# Swapping residues in a minibinder against a glyoxalase-like protein

The target is a glyoxalase-like domain-containing protein from Actinomycetes.

Target sequence: MSAPAFRLSATVLGSPDPRGLAAFYRELLTWSTLVERPDWVVIGPRDGATPGLAFQLEDGHVPPAWPAGPGEQQMQAHLDVAVDDLHAGVTHATALGASLAPHQPQDDVRVLLDPAGHPFCLFAAAG

Starting binder sequence: GPYDKFGPLNAIVARVIAARLESLQDAREEGSPSAESIERILLRVLETNIKTAKELGQDEFLDWLLKVYKEALQ

Modelled complex:
Amino acid sequence: MSAPAFRLSATVLGSPDPRGLAAFYRELLTWSTLVERPDWVVIGPRDGATPGLAFQLEDGHVPPAWPAGPGEQQMQAHLDVAVDDLHAGVTHATALGASLAPHQPQDDVRVLLDPAGHPFCLFAAAG
Amino acid sequence: GPYDKFGPLNAIVARVIAARLESLQDAREEGSPSAESIERILLRVLETNIKTAKELGQDEFLDWLLKVYKEALQ
């Protein structure tokens, strides 16, 4: 008897605007929309690979703080996104709706906030 | 696509902005509590892009951004 097979299908992010947040990551990653409902959107690579990203409606969404002080909403998890040119990547992501986080502890990584306020990291990948 | 005239980078930005305007309009129509958050994010993204479009002399994109800005305030 073999063990069950598991695969990670997607990471899910909460947002007051799942469609808008999905559009941000879809355009950033050059991905496709796989499912689109007002309260639930799934995007993934154009070639059908997994995992993808999914976006769930959170009407009372409280964006995480980063760094989080006492009593503030901790981020708990974040996305790492590789880009071929870090400076150009930051410029492009901010034009799409991200912003630089207030704290930048490393020169070779940039911490950004997505449009819903989730922290994520950009870094240059070795080619 | 309808945004190709803005150039490849701005066409991508325009698609994201258009999606947010649509979400805002839907949220307002439904009376959703999310409408204020959607509006705030959309206005911030528009203001960032309006500033850059002015600095770079991107007149067609700027005109479109200003039109969307006006729609977002309605």
């Amino acid at each position: 008897m073999s063990a069950p097979a598991f695969r990670l299908s997607a990471t899910v992010l909460g947002s007051p605007d799942p469609r808008g947040l999905a559009a941000f990551y879809r355009e950033l990653l050059t991905w496709s929309t796989l499912v689109e409902r007002p309260d639930w959107v799934v995007i993934g690579p154009r070639d059908g690979a997994t995992p993808g990203l999914a976006f769930q409606l959170e009407d009372g969404h409280v964006p995480p703080a980063w760094p989080a002080g006492p009593g503030e909403q901790q981020m708990q998890a974040h996305l790492d996104v590789a880009v071929d040119d870090l400076h150009a990547g930051v410029t492009h992501a901010t034009a799409l709706g991200a912003s630089l986080a207030p704290h930048q502890p490393q020169d070779d990584v940039r911490v950004l906030l997505d449009p819903a306020g989730h922290p994520f990291c950009l870094f240059a990948a070795a080619g | 696509g309808p945004y190709d005239k803005f150039g490849p980078l701005n066409a991508i930005v325009a698609r994201v902005i258009a999606a947010r305007l649509e979400s805002l309009q839907d949220a307002r129509e439904e009376g959703s509590p999310s409408a204020e958050s959607i509006e705030r994010i959309l206005l911030r993204v528009l203001e960032t892009n309006i500033k850059t479009a002015k600095e770079l002399g991107q007149d067609e994109f700027l005109d479109w951004l200003l039109k969307v800005y006006k729609e977002a305030l309605q």

All structures and outcomes below are computed predictions, and none has been tested experimentally.

## Variant 1: D26E

D26, in the binder's first helix, forms a salt bridge with target R19. D26E makes predicted binding essentially no different, so the start remains the running best. Glutamate keeps the bridge, suggesting that either acid can reach this arginine.

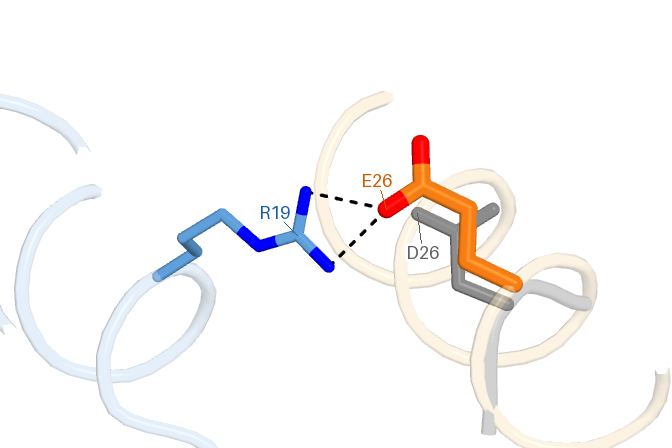
D26E beside target R19, with the old side chain gray, the new one orange and target residues blue. Throughout, dashed lines are the polar contacts of just the one model drawn; the discussion ignores those that don't recur across predictions.

## Variant 2: V16I

V16I enlarges a first-helix valine that rests against target F24, E27 and L96. Checked in silico, it looks like a downgrade and is dropped. The model cannot place the isoleucine reliably, but there may be too little room for an extra carbon.

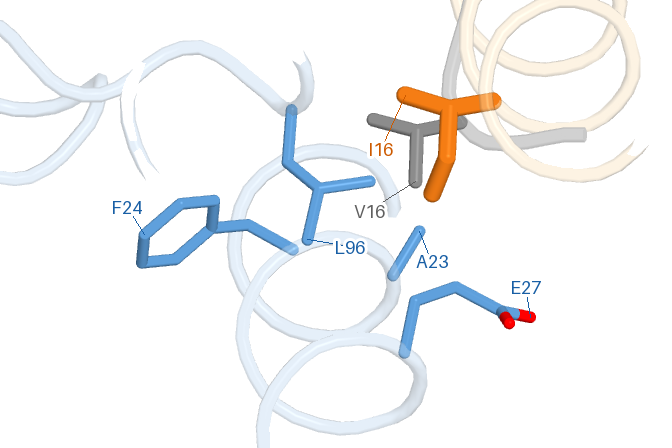
V16I among target A23, F24, E27 and L96.

## Variant 3: I41W

I41, in the binder's second helix, touches target P115. Taken on its own, I41W appears binding-neutral in the model and is not kept. The tryptophan's position is uncertain, so contacts cannot explain why its bulk is tolerated.

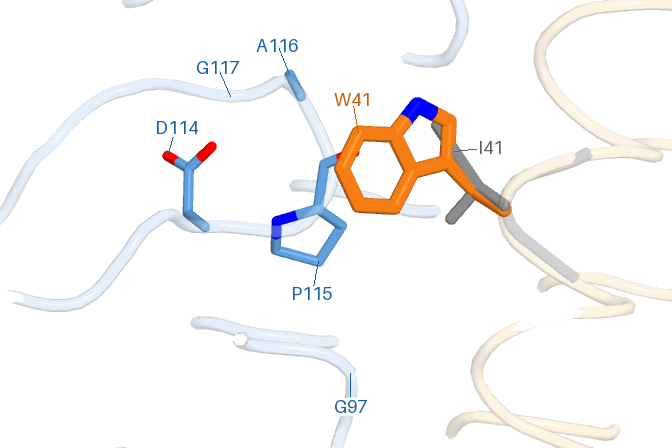
I41W near target G97, D114, P115, A116 and G117.

## Variant 4: R20F

Binder R20 forms a salt bridge with target D17 and lies against target G20 and P115. The first-helix swap R20F greatly strengthens predicted binding and gives a new running best.

Phenylalanine gives up the bridge but touches all three residues, while binder V16 loses contact with target L96. Glycine has no side chain and proline offers a nonpolar ring, so this patch probably suits a flat aromatic face better than a flexible, charged chain.

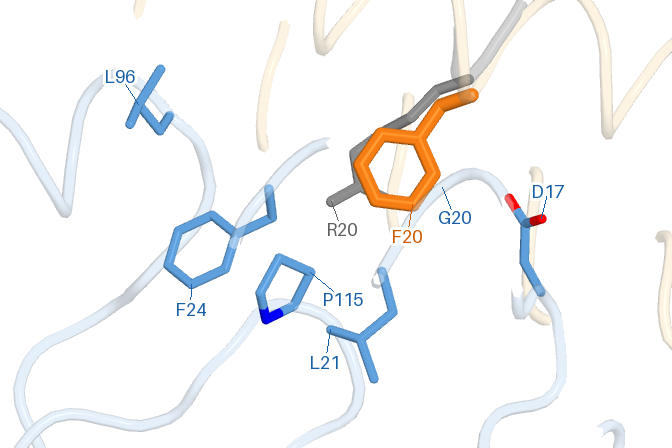
R20F among target D17, G20, L21, F24, L96 and P115.

## Variant 5: V13W and V45H

Binder V13, in the first helix, touches target A95 and L96; binder V45, in the second, touches target G97. With V13W and V45H, the modelled association seems to deteriorate sharply, and both valines stay. Neither new side chain is placed with confidence. The rings may crowd this stretch of the target, though neither can be blamed alone.

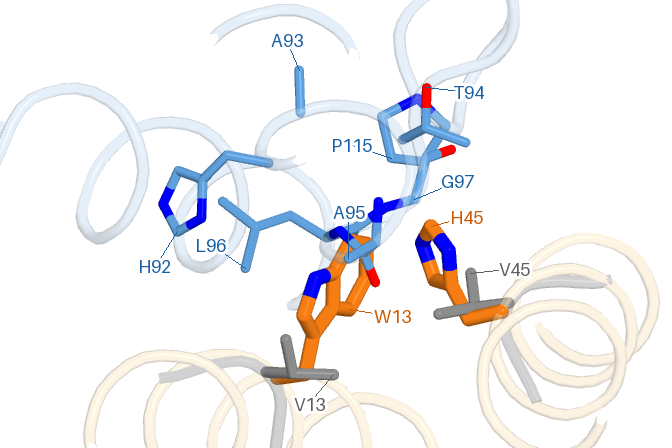
V13W and V45H laid onto the earlier pose, near target A95, L96 and G97.

## Variant 6: F20L and D26E

Binder F20 covers target D17, G20 and P115, while binder D26 pairs with target R19. Together, F20L and D26E make predicted binding much weaker and are discarded. Their new contacts are uncertain. Since D26E was neutral earlier, losing the aromatic ring is the likelier cause.

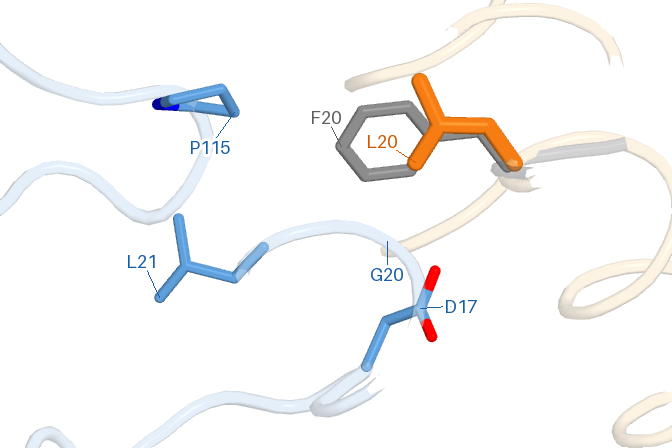
F20L laid onto the earlier pose, near target D17, G20, L21 and P115.

## Variant 7: R44K

In the running best, second-helix R44 hydrogen-bonds to the backbone of target P115. In silico, R44K looks like a major downgrade, so arginine stays. No dependable placement emerges for lysine. Both residues are positive, so charge alone seems insufficient here.

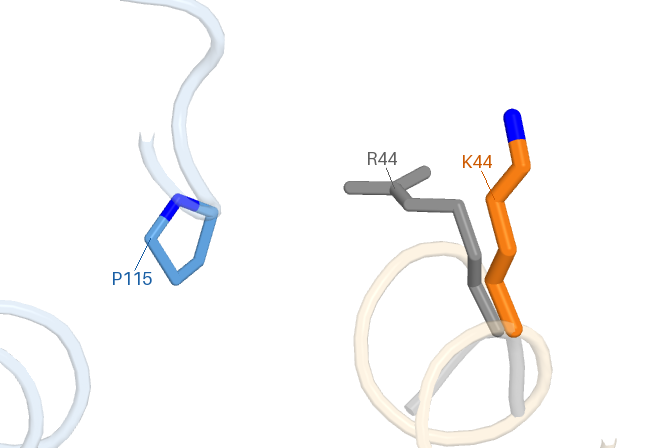
R44K laid onto the earlier pose, beside target P115.

## Variant 8: R44Y

R44Y replaces the same arginine, bonded to target P115, with an aromatic residue. By itself, it appears to leave predicted binding unchanged and is not adopted.

Tyrosine leans on target S99, while binder V16 regains target L96 and binder N49 packs against target A95. These contacts may offset the lost hydrogen bond, something lysine perhaps cannot do.

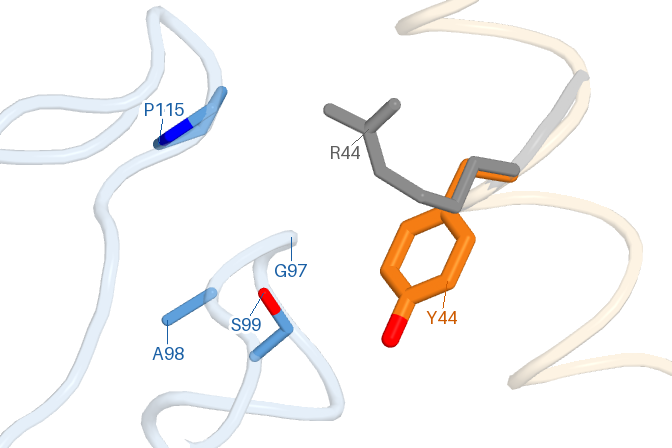
R44Y near target G97, A98, S99 and P115.

## Variant 9: S34D

Binder S34 touches target P16 and hydrogen-bonds to its backbone and to target D59. The second-helix swap S34D greatly weakens computed binding and is rejected. Aspartate's position is unresolved, but repulsion from target D59 is plausible, and its charged side chain cannot donate a hydrogen bond.

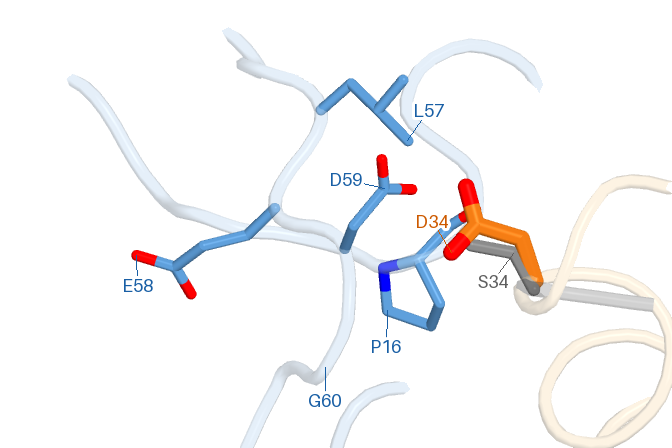
S34D laid onto the earlier pose, near target P16, E58 and D59.

## Variant 10: S34N

S34N puts a neutral amide where serine links target P16 and D59. With this swap, the predicted association seems to improve, and N34 joins the running best.

Asparagine keeps serine's contacts, and binder V16 again touches target L96. The local contacts do not explain the gain, though a longer hydrogen-bond donor may reach the same partners with better geometry.

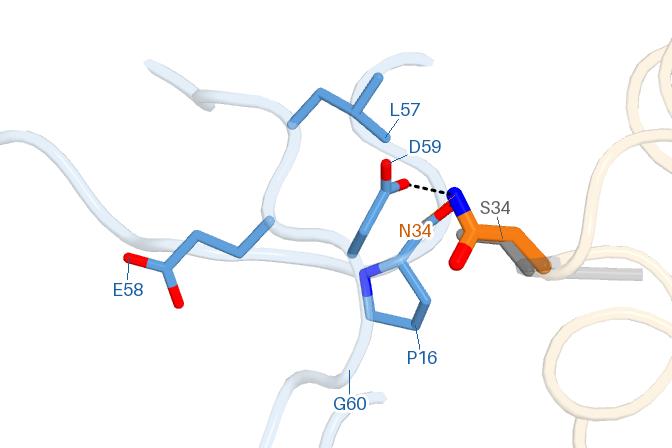
S34N among target P16, L57, E58, D59 and G60.

## Variant 11: N49V

N49, in the binder's second helix, hydrogen-bonds to the backbone of target A95. N49V makes predicted binding far weaker, so asparagine is retained. Valine has no reliable placement, but its side chain cannot form that bond, which may account for the loss.

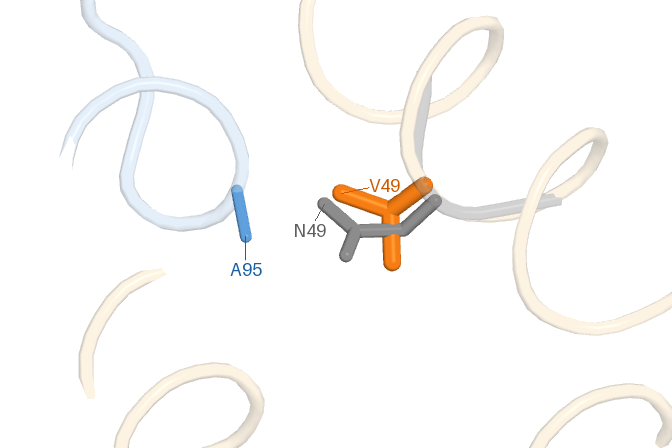
N49V laid onto the earlier pose, beside target A95.

## Variant 12: I41M

I41M swaps the binder's branched side chain at target P115 for a flexible one. Checked computationally, it looks like a wash, and I41 stays.

Methionine reaches target P16 and A116 as well as P115. However, binder V13 and V16 both lose target L96, and binder N34 loses its bond to the target P16 backbone. Gains in one place may cancel losses elsewhere.

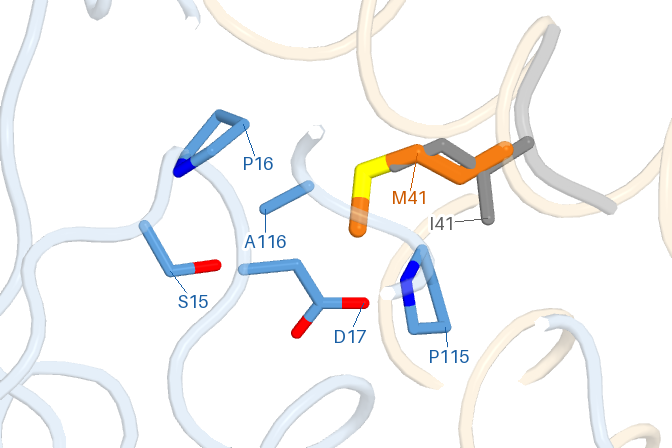
I41M near target S15, P16, D17, P115 and A116.

## Variant 13: F20R

Binder F20 now rests on target G20 and P115, and F20R restores the starting residue. Taken alone, it appears to strongly disfavor binding in the model, so phenylalanine stays.

Arginine keeps those contacts, recovers the salt bridge with target D17 and bonds to the target G20 backbone. Meanwhile, binder N34 and R44 lose their backbone bonds to target P16 and P115, respectively. The new polar contacts probably cannot repay those losses and the cost of partly burying a charge.

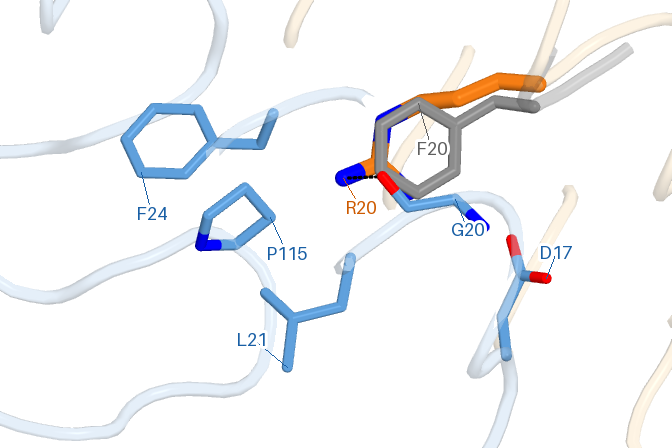
F20R among target D17, G20, L21, F24 and P115.

## Variant 14: F20R and V45A

Here F20R, over target G20 and P115, comes with V45A, which trims the side chain touching target G97. This double swap in the binder greatly weakens predicted binding and is set aside. Neither residue's contacts can be assigned confidently. F20R alone already causes a large drop, so the effect of V45A remains unknown.

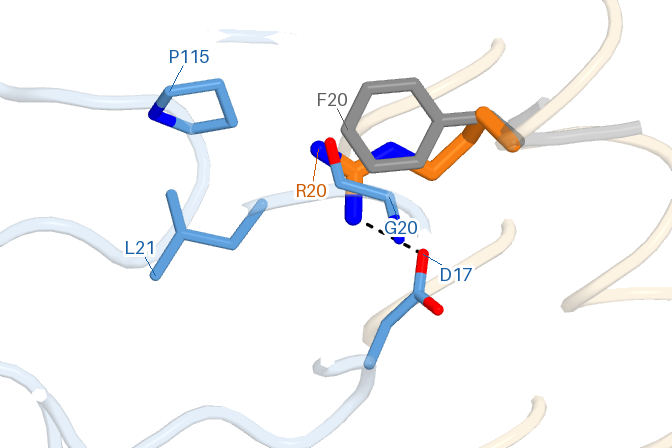
F20R near target D17, G20, L21 and P115.

## Variant 15: V13L

Binder V13 sits against target A95 and L96. With V13L, the computed association seems to deteriorate markedly, and the running best stands. Leucine touches the same residues, so contacts do not explain the drop. A preference for a compact side chain would fit both this variant and the one containing V13W.

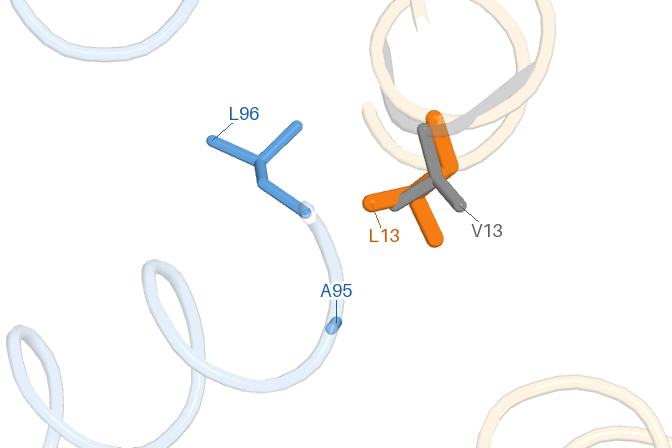
V13L beside target A95 and L96.

## Variant 16: N34K

Binder N34 touches target P16 and hydrogen-bonds to its backbone and to target D59. N34K makes modelled binding much weaker and is not carried forward.

Lysine lies against target P16 and L57 but loses both hydrogen bonds and forms no salt bridge with target D59. The site seems to suit a short, neutral donor better than either charge.

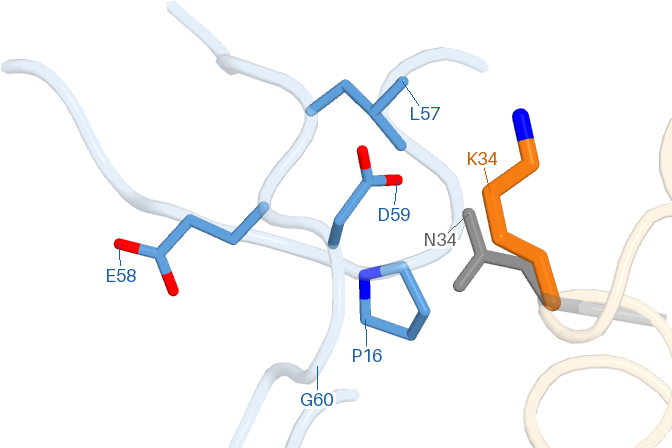
N34K among target P16, L57, E58, D59 and G60.

## Variant 17: I12A and V45I

I12A shortens a first-helix residue touching target E27 and H92, while V45I enlarges the second-helix residue on target G97. Checked in silico, the pair looks like a major upgrade and becomes the running best.

Binder A12 keeps only target E27, and binder I45 still meets target G97. Binder L9 now reaches target H92 and A95, and binder V16 trades target L96 for A23. Less bulk on one helix and more on the other may let the binder settle more snugly, but neither swap can be credited alone.

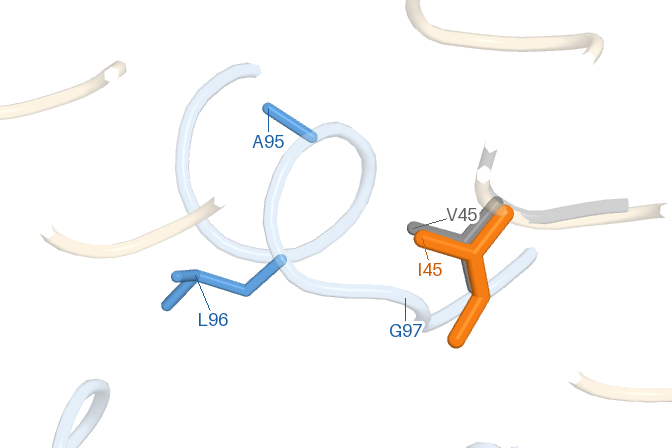
V45I beside target A95, L96 and G97.

## The resulting design

The best design overall carries I12A, R20F, S34N and V45I. It is predicted to bind far better than the start, with a confidently modelled interface.

Final sequence: GPYDKFGPLNAAVARVIAAFLESLQDAREEGSPNAESIERILLRILETNIKTAKELGQDEFLDWLLKVYKEALQ

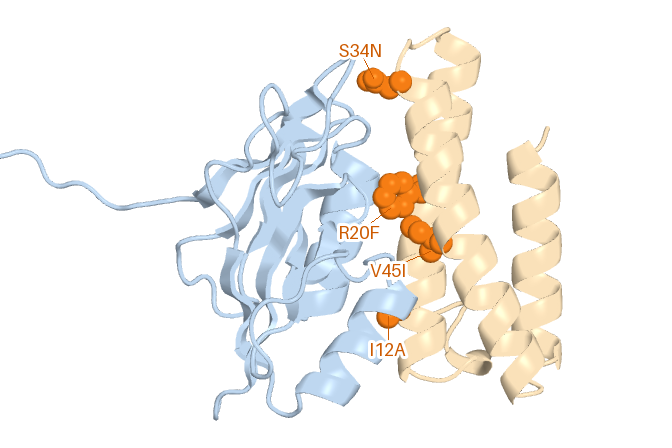
The final complex, with the target pale blue, the binder pale orange and the side chains that differ from the start as orange spheres.

## What this target wants from a binder

On the binder's first helix, the predictions favor phenylalanine at position 20, against target D17, G20 and P115. They also favor compact valines at 13, facing target A95 and L96, and at 16, facing target A23, F24 and E27. Binder R15 and D26 supply salt bridges to target E27 and R19, and either acid serves at 26.

On the second helix, they favor asparagine at 34, bonding to target D59 and the P16 and G60 backbones, and at 49, bonding to the target A95 backbone. Binder position 44 accepts arginine or tyrosine, and 41 tolerates isoleucine, methionine or tryptophan. Isoleucine at 45 is favored together with alanine at 12.

In the binder, the predictions argue against arginine and probably leucine at 20, larger side chains at 13 or 16, a charge at 34, lysine at 44 and valine at 49.